Nanobody mutations against a carboxypeptidase regulatory-like domain

The target was a carboxypeptidase regulatory-like domain-containing protein from Sphingobacteriaceae.

Target sequence: MIGIGAVLHEEISDYYIIPEIPFLLEERIEENIRHTELELLVTDSETGRAISNAMISLDSINRTAVCDDHGKVIIKEVITGDLILDVIVWGYKASSTEVFLSAWDRNTRHIKMIRNC

Starting nanobody, numbered sequentially along the chain: QVQLVESGGGLVQAGGSLRLSCAVSGRNFSNYLMGWFRQAPGKEREFVATIRGSDGSTLYADSVKGRFTISRDTAKNMVFLQMNSLKIEDTALYYCAVTMDLGGTLRLYAEFVLYWGQGTQVTVSS

Computed backbone of the complex, before any changes:
Amino acid sequence: MIGIGAVLHEEISDYYIIPEIPFLLEERIEENIRHTELELLVTDSETGRAISNAMISLDSINRTAVCDDHGKVIIKEVITGDLILDVIVWGYKASSTEVFLSAWDRNTRHIKMIRNC
Amino acid sequence: QVQLVESGGGLVQAGGSLRLSCAVSGRNFSNYLMGWFRQAPGKEREFVATIRGSDGSTLYADSVKGRFTISRDTAKNMVFLQMNSLKIEDTALYYCAVTMDLGGTLRLYAEFVLYWGQGTQVTVSS
């Protein structure tokens, strides 16, 4: 009983007394504090139009994602801190942007892509 | 700051060998595709070889298969191109490149290159 069992202190058989419950609860809280969501909008820098199917990579966590028809994607359970956000899509110069993600703020980023001429 | 620095180019006779090196600094690209392009005078930059950082799998342009070998030293953050049985048509400026690993293809596309090196000249004479 993780989380709920944190108040158990009675003496029960060796198996029922779980001295690791406080440790497991702390690990859970730290894990939740360390993760956030990242919402991206990818648009053409010249026209402002959304770019569907842009491919996204977060290099520090080996995650990839693809934008929807509105140029948007939500990447869940992203570790907080400094990350590098790489974006590629046909017809545009590859983009590499340094971002900082906070556990306490909404993490929304707008990436404006420059066309290949 | 990310830098890709090529070395190992030079003048070599046809049939000879050269080994190019690319030292990468400023980022760890262990999960990216790394590789080589080349550009001969008057021609467009063309794909030569790629290596996948995650598993070491490789892809070569048809014109260099069996003669060139790409390899990597992950601990030193370096990529190498061993060029054997060199031909006059291998004369070009050779560029190191890094791009996103899309999971499927090993083919490098110049449009998707995040970082280029400055290039190292390879000249093959008869």

All structures were modelled, and every binding outcome was predicted from them rather than measured.

Trial 1. Y32E was made in CDR1 of the starting nanobody, the first template. Tyr32 had rested against target Asp59 and hydrogen bonded to target Asp86. The variant ranked worse and was dropped. It could not be placed reliably on the target, plausibly because glutamate removed the ring and its hydroxyl while bringing a negative charge toward the aspartates.

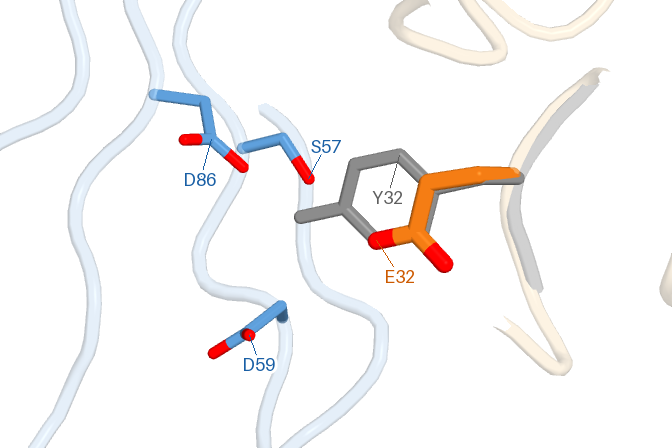
Y32E laid onto the template's pose, with the old side chain gray, the new one orange, and target Ser57, Asp59 and Asp86 blue. Each close-up shows one of several predicted models, with close polar atoms joined by dashes; the text goes by what most predictions agree on, which may be fewer bonds.

Trial 2. R27H and Y32L changed CDR1 together. Arg27 had formed salt bridges with target Asp59 and Asp86, the partners of Tyr32, besides touching target Ile84 and hydrogen bonding to target Ser96. Predicted binding was weaker, and the template stayed. The pose was uncertain. Histidine is shorter than arginine and mostly neutral, and leucine has no hydroxyl, so either could have loosened the hold on the acidic patch.

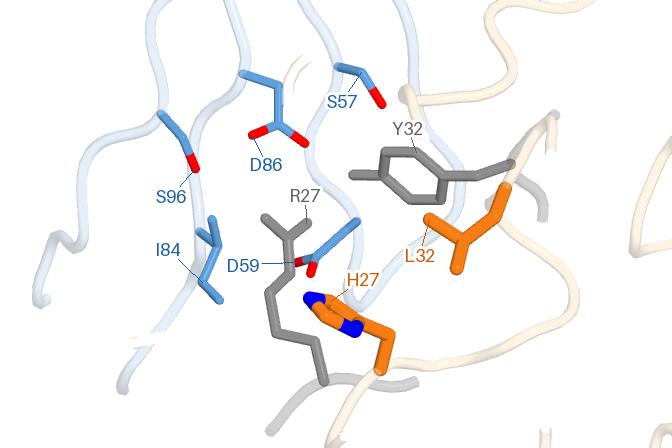
R27H and Y32L laid onto the template's pose beside target Ser57, Asp59, Ile84, Asp86 and Ser96.

Trial 3. F112G removed a CDR3 side chain that had lain against target Ile88, Val89 and Trp90. The mutation was computed to be unfavorable and was not kept. No dependable complex emerged. Glycine probably left this hydrophobic patch uncovered, and it may also have made the loop more flexible.

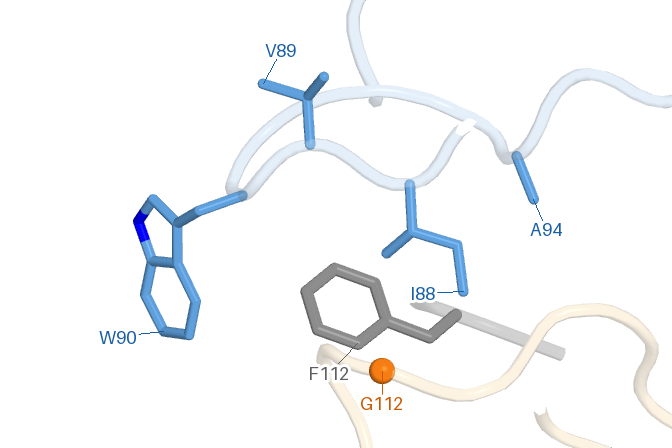
F112G with target Ile88, Val89, Trp90 and Ala94.

Trial 4. L102T and E111D shortened two CDR3 side chains. Leu102 had contacted target Met55, while Glu111 had only grazed target Trp90, Tyr92, Ala94 and Asn116. The modelled interface improved, and this variant became the template. Thr102 still met Met55, and Asp111 brushed the same residues as the glutamate had. The contacts therefore did not explain the gain, and neither mutation could be credited alone.

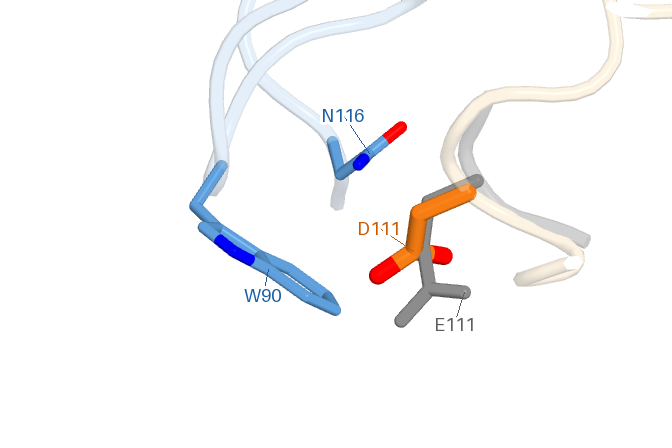
E111D with target Trp90 and Asn116.

Trial 5. M100F was combined with V113I in CDR3. Met100 had stretched across the target's strands, touching Met55, Ile56, Ser57, Asp86, Val87 and Ile88, whereas Val113 had scarcely reached target Ala94. The pair ranked far worse and was discarded. Its placement was unreliable. A rigid ring may have fitted the strand surface less well than flexible methionine, though Ile113 could have contributed.

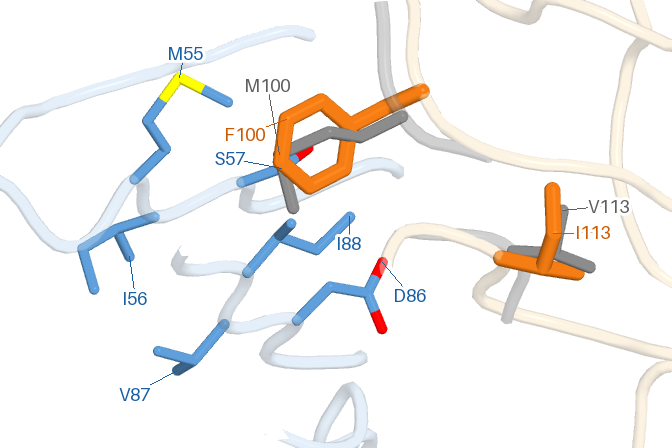
M100F and V113I with target Met55 to Ser57 and Asp86 to Ile88.

Trial 6. R27L in CDR1 was paired with M100H in CDR3. Arg27 had made salt bridges to target Asp59 and Asp86 and also contacted target Ile84 and Ser96; Met100 had covered the strands around target Met55 and Ile88. These mutations were predicted to weaken binding greatly, and neither was retained. No trustworthy pose was found. Loss of the positive charge and a polar ring on a largely nonpolar surface were both plausible causes.

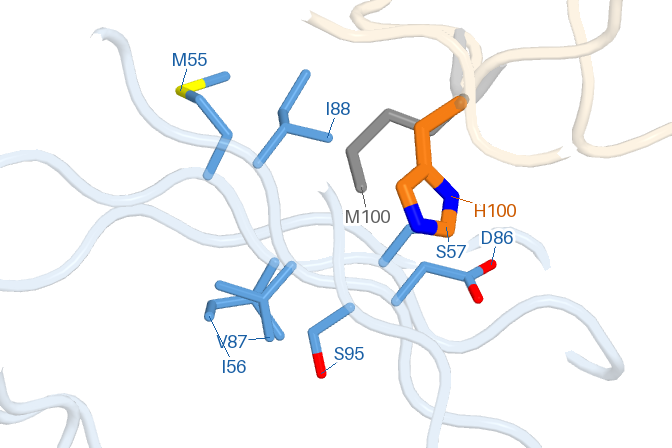
M100H overlaid on the template's pose, with target residues including Met55, Ser57, Asp86 and Ile88.

Trial 7. F112Y and L114N added polarity to CDR3. Phe112 had covered target Ile88, Val89 and Trp90, and Leu114 had leaned on target Asp86 and Ala94. The modelled interface deteriorated sharply, leaving the template unchanged. The new contacts could not be established. The tyrosine hydroxyl may have been buried without a partner, or asparagine may have given up useful leucine packing.

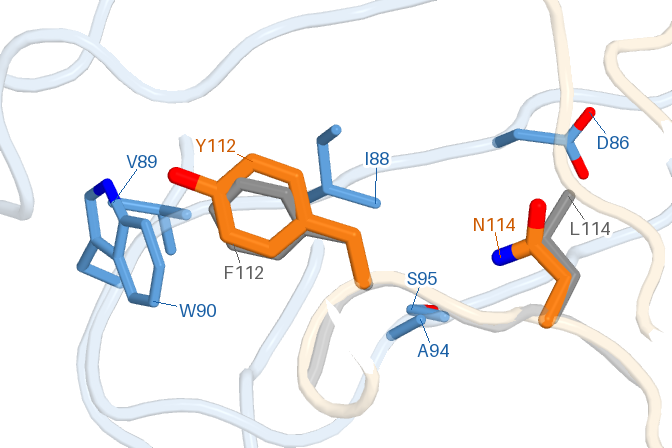
F112Y and L114N overlaid on the template's pose, with target Asp86, Ile88, Val89, Trp90 and Ala94.

Trial 8. N28Y in CDR1 accompanied F112N in CDR3. Asn28 had made only glancing contact with target Asp59, while Phe112 had occupied the target patch from Ile88 to Trp90. Predicted binding was much weaker, and the variant was set aside. It lacked a well-defined pose. A small amide was probably a poor cover for the hydrophobic patch, but its effect could not be separated from that of Tyr28.

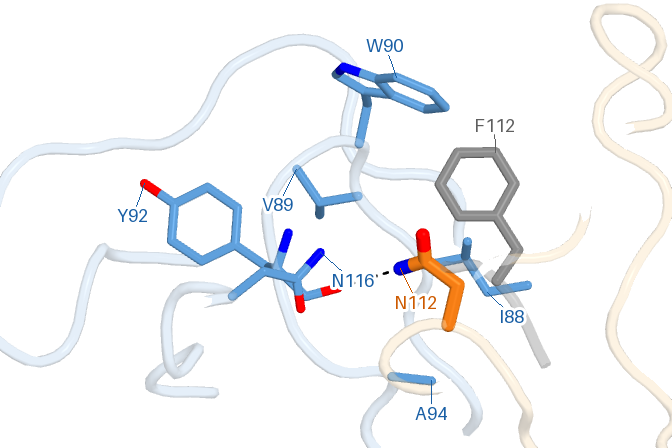
F112N with target Ile88, Val89, Trp90, Tyr92, Ala94 and Asn116.

Trial 9. N28V was tried alone, at the CDR1 position that had just skimmed target Asp59. It ranked far worse than the template and was dropped. The complex could not be modelled with confidence. So faint a contact did not explain so large a loss; asparagine may have supported a loop conformation that β-branched valine adopts poorly.

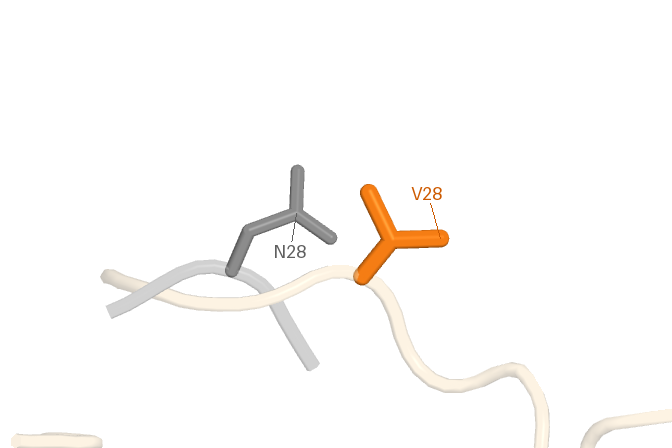
N28V, with no target residue near enough to be drawn.

Trial 10. T102P and F112L were introduced in CDR3, where Thr102 had touched target Met55 and Phe112 had touched target Ile88, Val89 and Trp90. Predicted binding was stronger, and both mutations entered the template. Pro102 and Leu112 kept those same partners, and binder Tyr32 gained a hydrogen bond to target Ser57. Proline may have stiffened the loop, and leucine may have fitted the patch more comfortably, but neither effect was isolated.

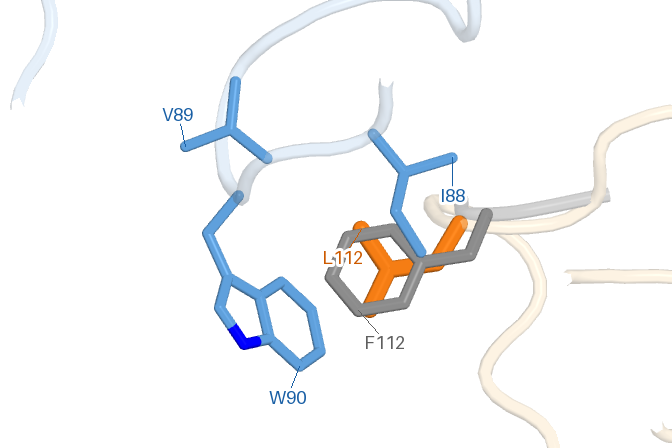
F112L with target Ile88, Val89 and Trp90.

Trial 11. Y32M in CDR1 was combined with L112I in CDR3. Tyr32 had hydrogen bonded to target Ser57 and Asp86, and Leu112 had sat against target Ile88, Val89 and Trp90. The combination was computed to be highly unfavorable and was abandoned. Its binding geometry remained unresolved. Methionine could not replace the hydroxyl's bonds, a likely cost, and isoleucine's branching near the backbone may have added to it.

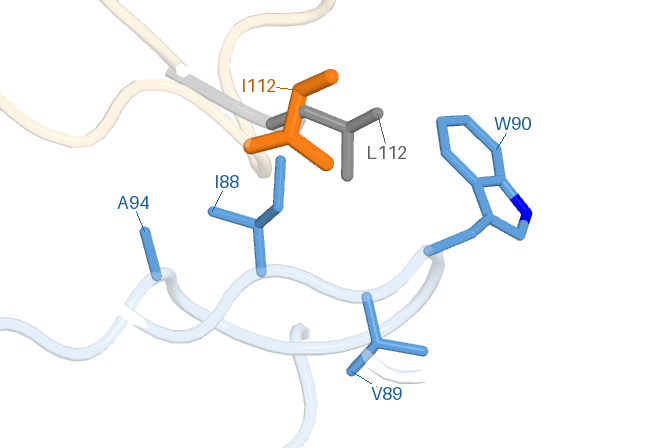
L112I with target Ile88, Val89, Trp90 and Ala94.

Trial 12. N28Y in CDR1 was paired with P102I in CDR3. Asn28 had lightly touched target Asp59, and Pro102 had rested on target Met55. The variant ranked far worse, so the template stood. Both new residues kept the old partners. Elsewhere in the binder, Arg27 lost its packing and salt bridge with target Asp59, which instead hydrogen bonded to Ser30 and the backbone of Asn31. These contacts did not clearly explain the loss, which may have reflected altered conformational preferences in either loop.

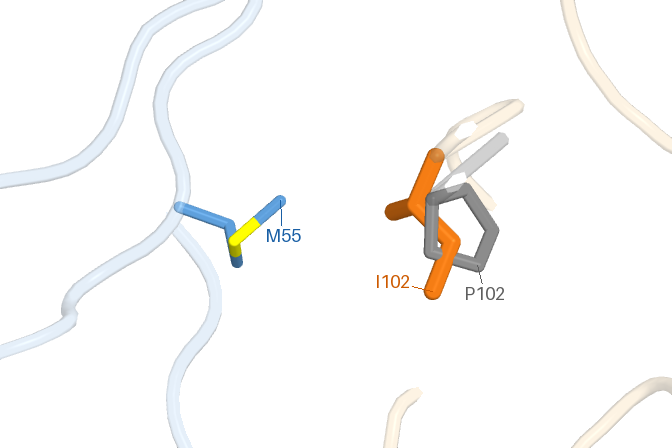
P102I with target Met55.

Trial 13. M100F was made by itself in CDR3, replacing the methionine that had spanned target Met55 to Ser57 and Asp86 to Ile88. The modelled interface deteriorated, and Met100 was kept. Phe100 still touched target Met55, Ile56, Ser57 and Ile88, but it reached Thr64 in place of Asp86 and Val87. Binder Pro102 also lost contact with target Met55. The ring apparently sat off to one side and disturbed its neighbor's packing.

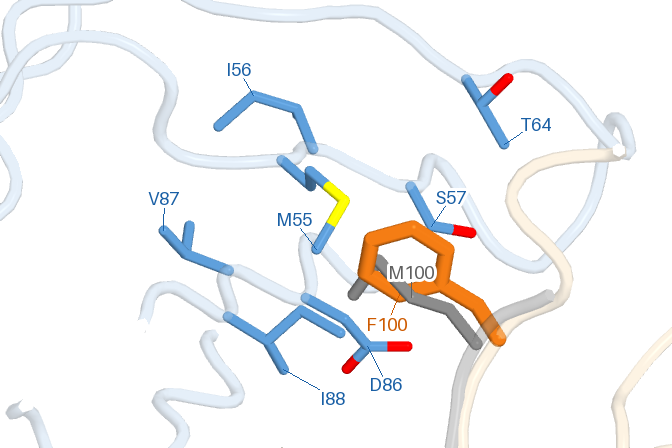
M100F with target Met55 to Ser57, Thr64 and Asp86 to Ile88.

Trial 14. L112Q put an amide where the CDR3 leucine had contacted target Ile88, Val89 and Trp90. It was predicted to weaken binding substantially and was not carried forward. Gln112 traded that packing for hydrogen bonds to the backbone of target Val89 and Tyr92. Binder Asp111 gained a main-chain hydrogen bond with target Ala94, plus packing and a hydrogen bond with target Asn116. The added bonds seemingly could not repay the lost hydrophobic burial, perhaps because polar groups must shed water to form them.

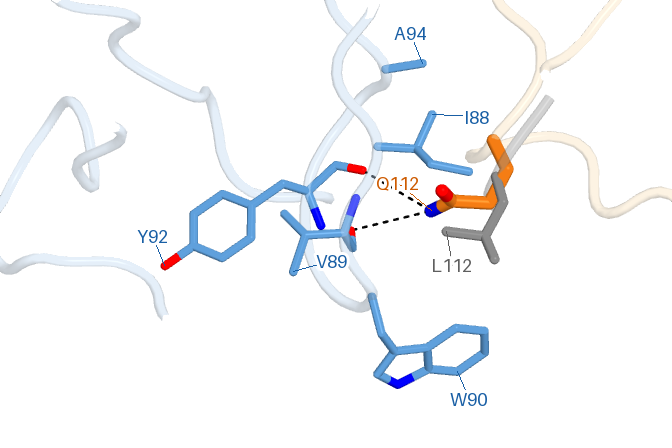
L112Q with target Ile88, Val89, Trp90, Tyr92 and Ala94.

Trial 15. Y32N and Y109V replaced two tyrosines. Tyr32 in CDR1 had hydrogen bonded to target Ser57 and Asp86, and Tyr109 in CDR3 had lain against target Trp90. Predicted binding was far weaker, and the template was retained. No convincing pose resulted. Asparagine was probably too short to reach the hydroxyl's partners, and valine offered the tryptophan less surface; either could have mattered.

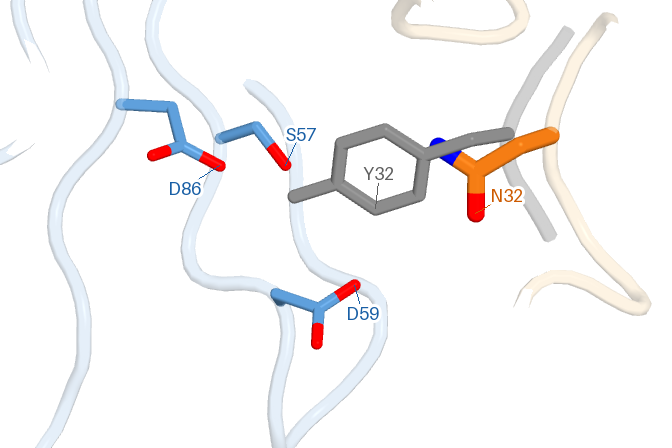
Y32N with target Ser57, Asp59 and Asp86.

Trial 16. G53L added a side chain in CDR2, where Gly53 had made no consistent contact with the target. The variant ranked far better and became the template. Leu53 likewise found no lasting partner on the target. However, binder Ser30 and Asn31 gained backbone hydrogen bonds to target Asp59, and Asn31 also bonded to that residue's backbone, while binder Arg27 lost its packing and salt bridge there. Leucine may have acted indirectly by supporting CDR1. A similar rearrangement had accompanied a large loss in trial 12, so those bonds alone did not explain the gain.

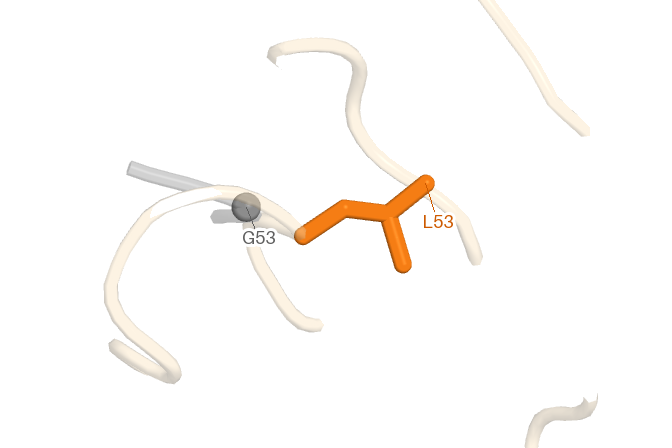
G53L, with no target residue near enough to be drawn.

Trial 17. R27V and F29K were made in CDR1. Arg27 had touched target Ile84, formed a salt bridge with target Asp86 and hydrogen bonded to target Ser96; Phe29 had hardly met target Asp59. The pair was computed to be strongly unfavorable and was rejected. The nanobody's position on the target was uncertain. Valine could not reproduce the arginine's polar contacts, and lysine may have unsettled the loop by replacing a ring that often points into the nanobody core.

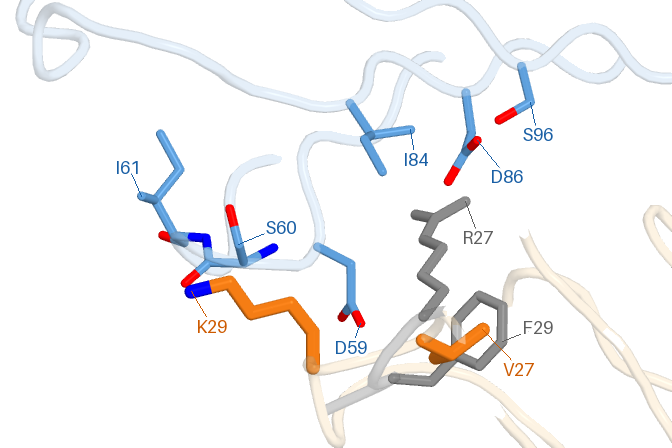
R27V and F29K laid onto the template's pose, with target Asp59, Ser60, Ile61, Ile84, Asp86 and Ser96.

The best design was the template from trial 16, carrying G53L, L102P, E111D and F112L relative to the start. It ranked far better than the starting nanobody, and its interface was predicted with confidence.

Final sequence: QVQLVESGGGLVQAGGSLRLSCAVSGRNFSNYLMGWFRQAPGKEREFVATIRLSDGSTLYADSVKGRFTISRDTAKNMVFLQMNSLKIEDTALYYCAVTMDPGGTLRLYADLVLYWGQGTQVTVSS

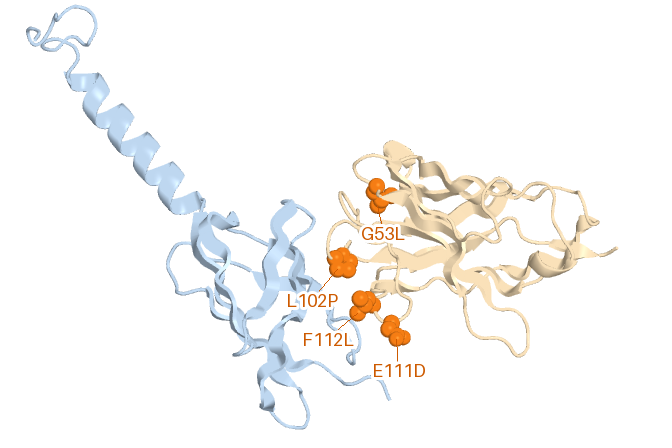
The final complex, with the target pale blue, the binder pale orange and the side chains changed by G53L, L102P, E111D and F112L as orange spheres.

On the target's acidic patch, the predictions favored a positive charge and hydrogen bond donors from CDR1. Binder Arg27 paired with target Asp86, binder Tyr32 bonded to target Ser57 and Asp86, and binder Ser30 and Asn31 held target Asp59, with Asn31 also reaching target Asn62. From CDR3, Leu114 leaned on target Asp86 and Tyr115 bonded to target Ser96.

On the hydrophobic surface, they favored closely fitting nonpolar side chains from CDR3: flexible Met100 across the strands, Pro102 beside target Met55, and Leu112 on target Ile88, Val89 and Trp90. Binder Tyr109 and Asp111 also lay against that tryptophan. Pro102, Asp111 and Leu112 each arrived with a second mutation, so their separate contributions remained unknown. Binder Asn28 and Leu53 were favored despite little or no target contact, possibly for shaping the loops.

The predictions argued against glutamate at binder position 32, valine at 28, phenylalanine at 100, and glycine or glutamine at 112, even when the glutamine added hydrogen bonds. Every variant that gave up Arg27 or Tyr32 also ranked worse, although most of those carried a second mutation.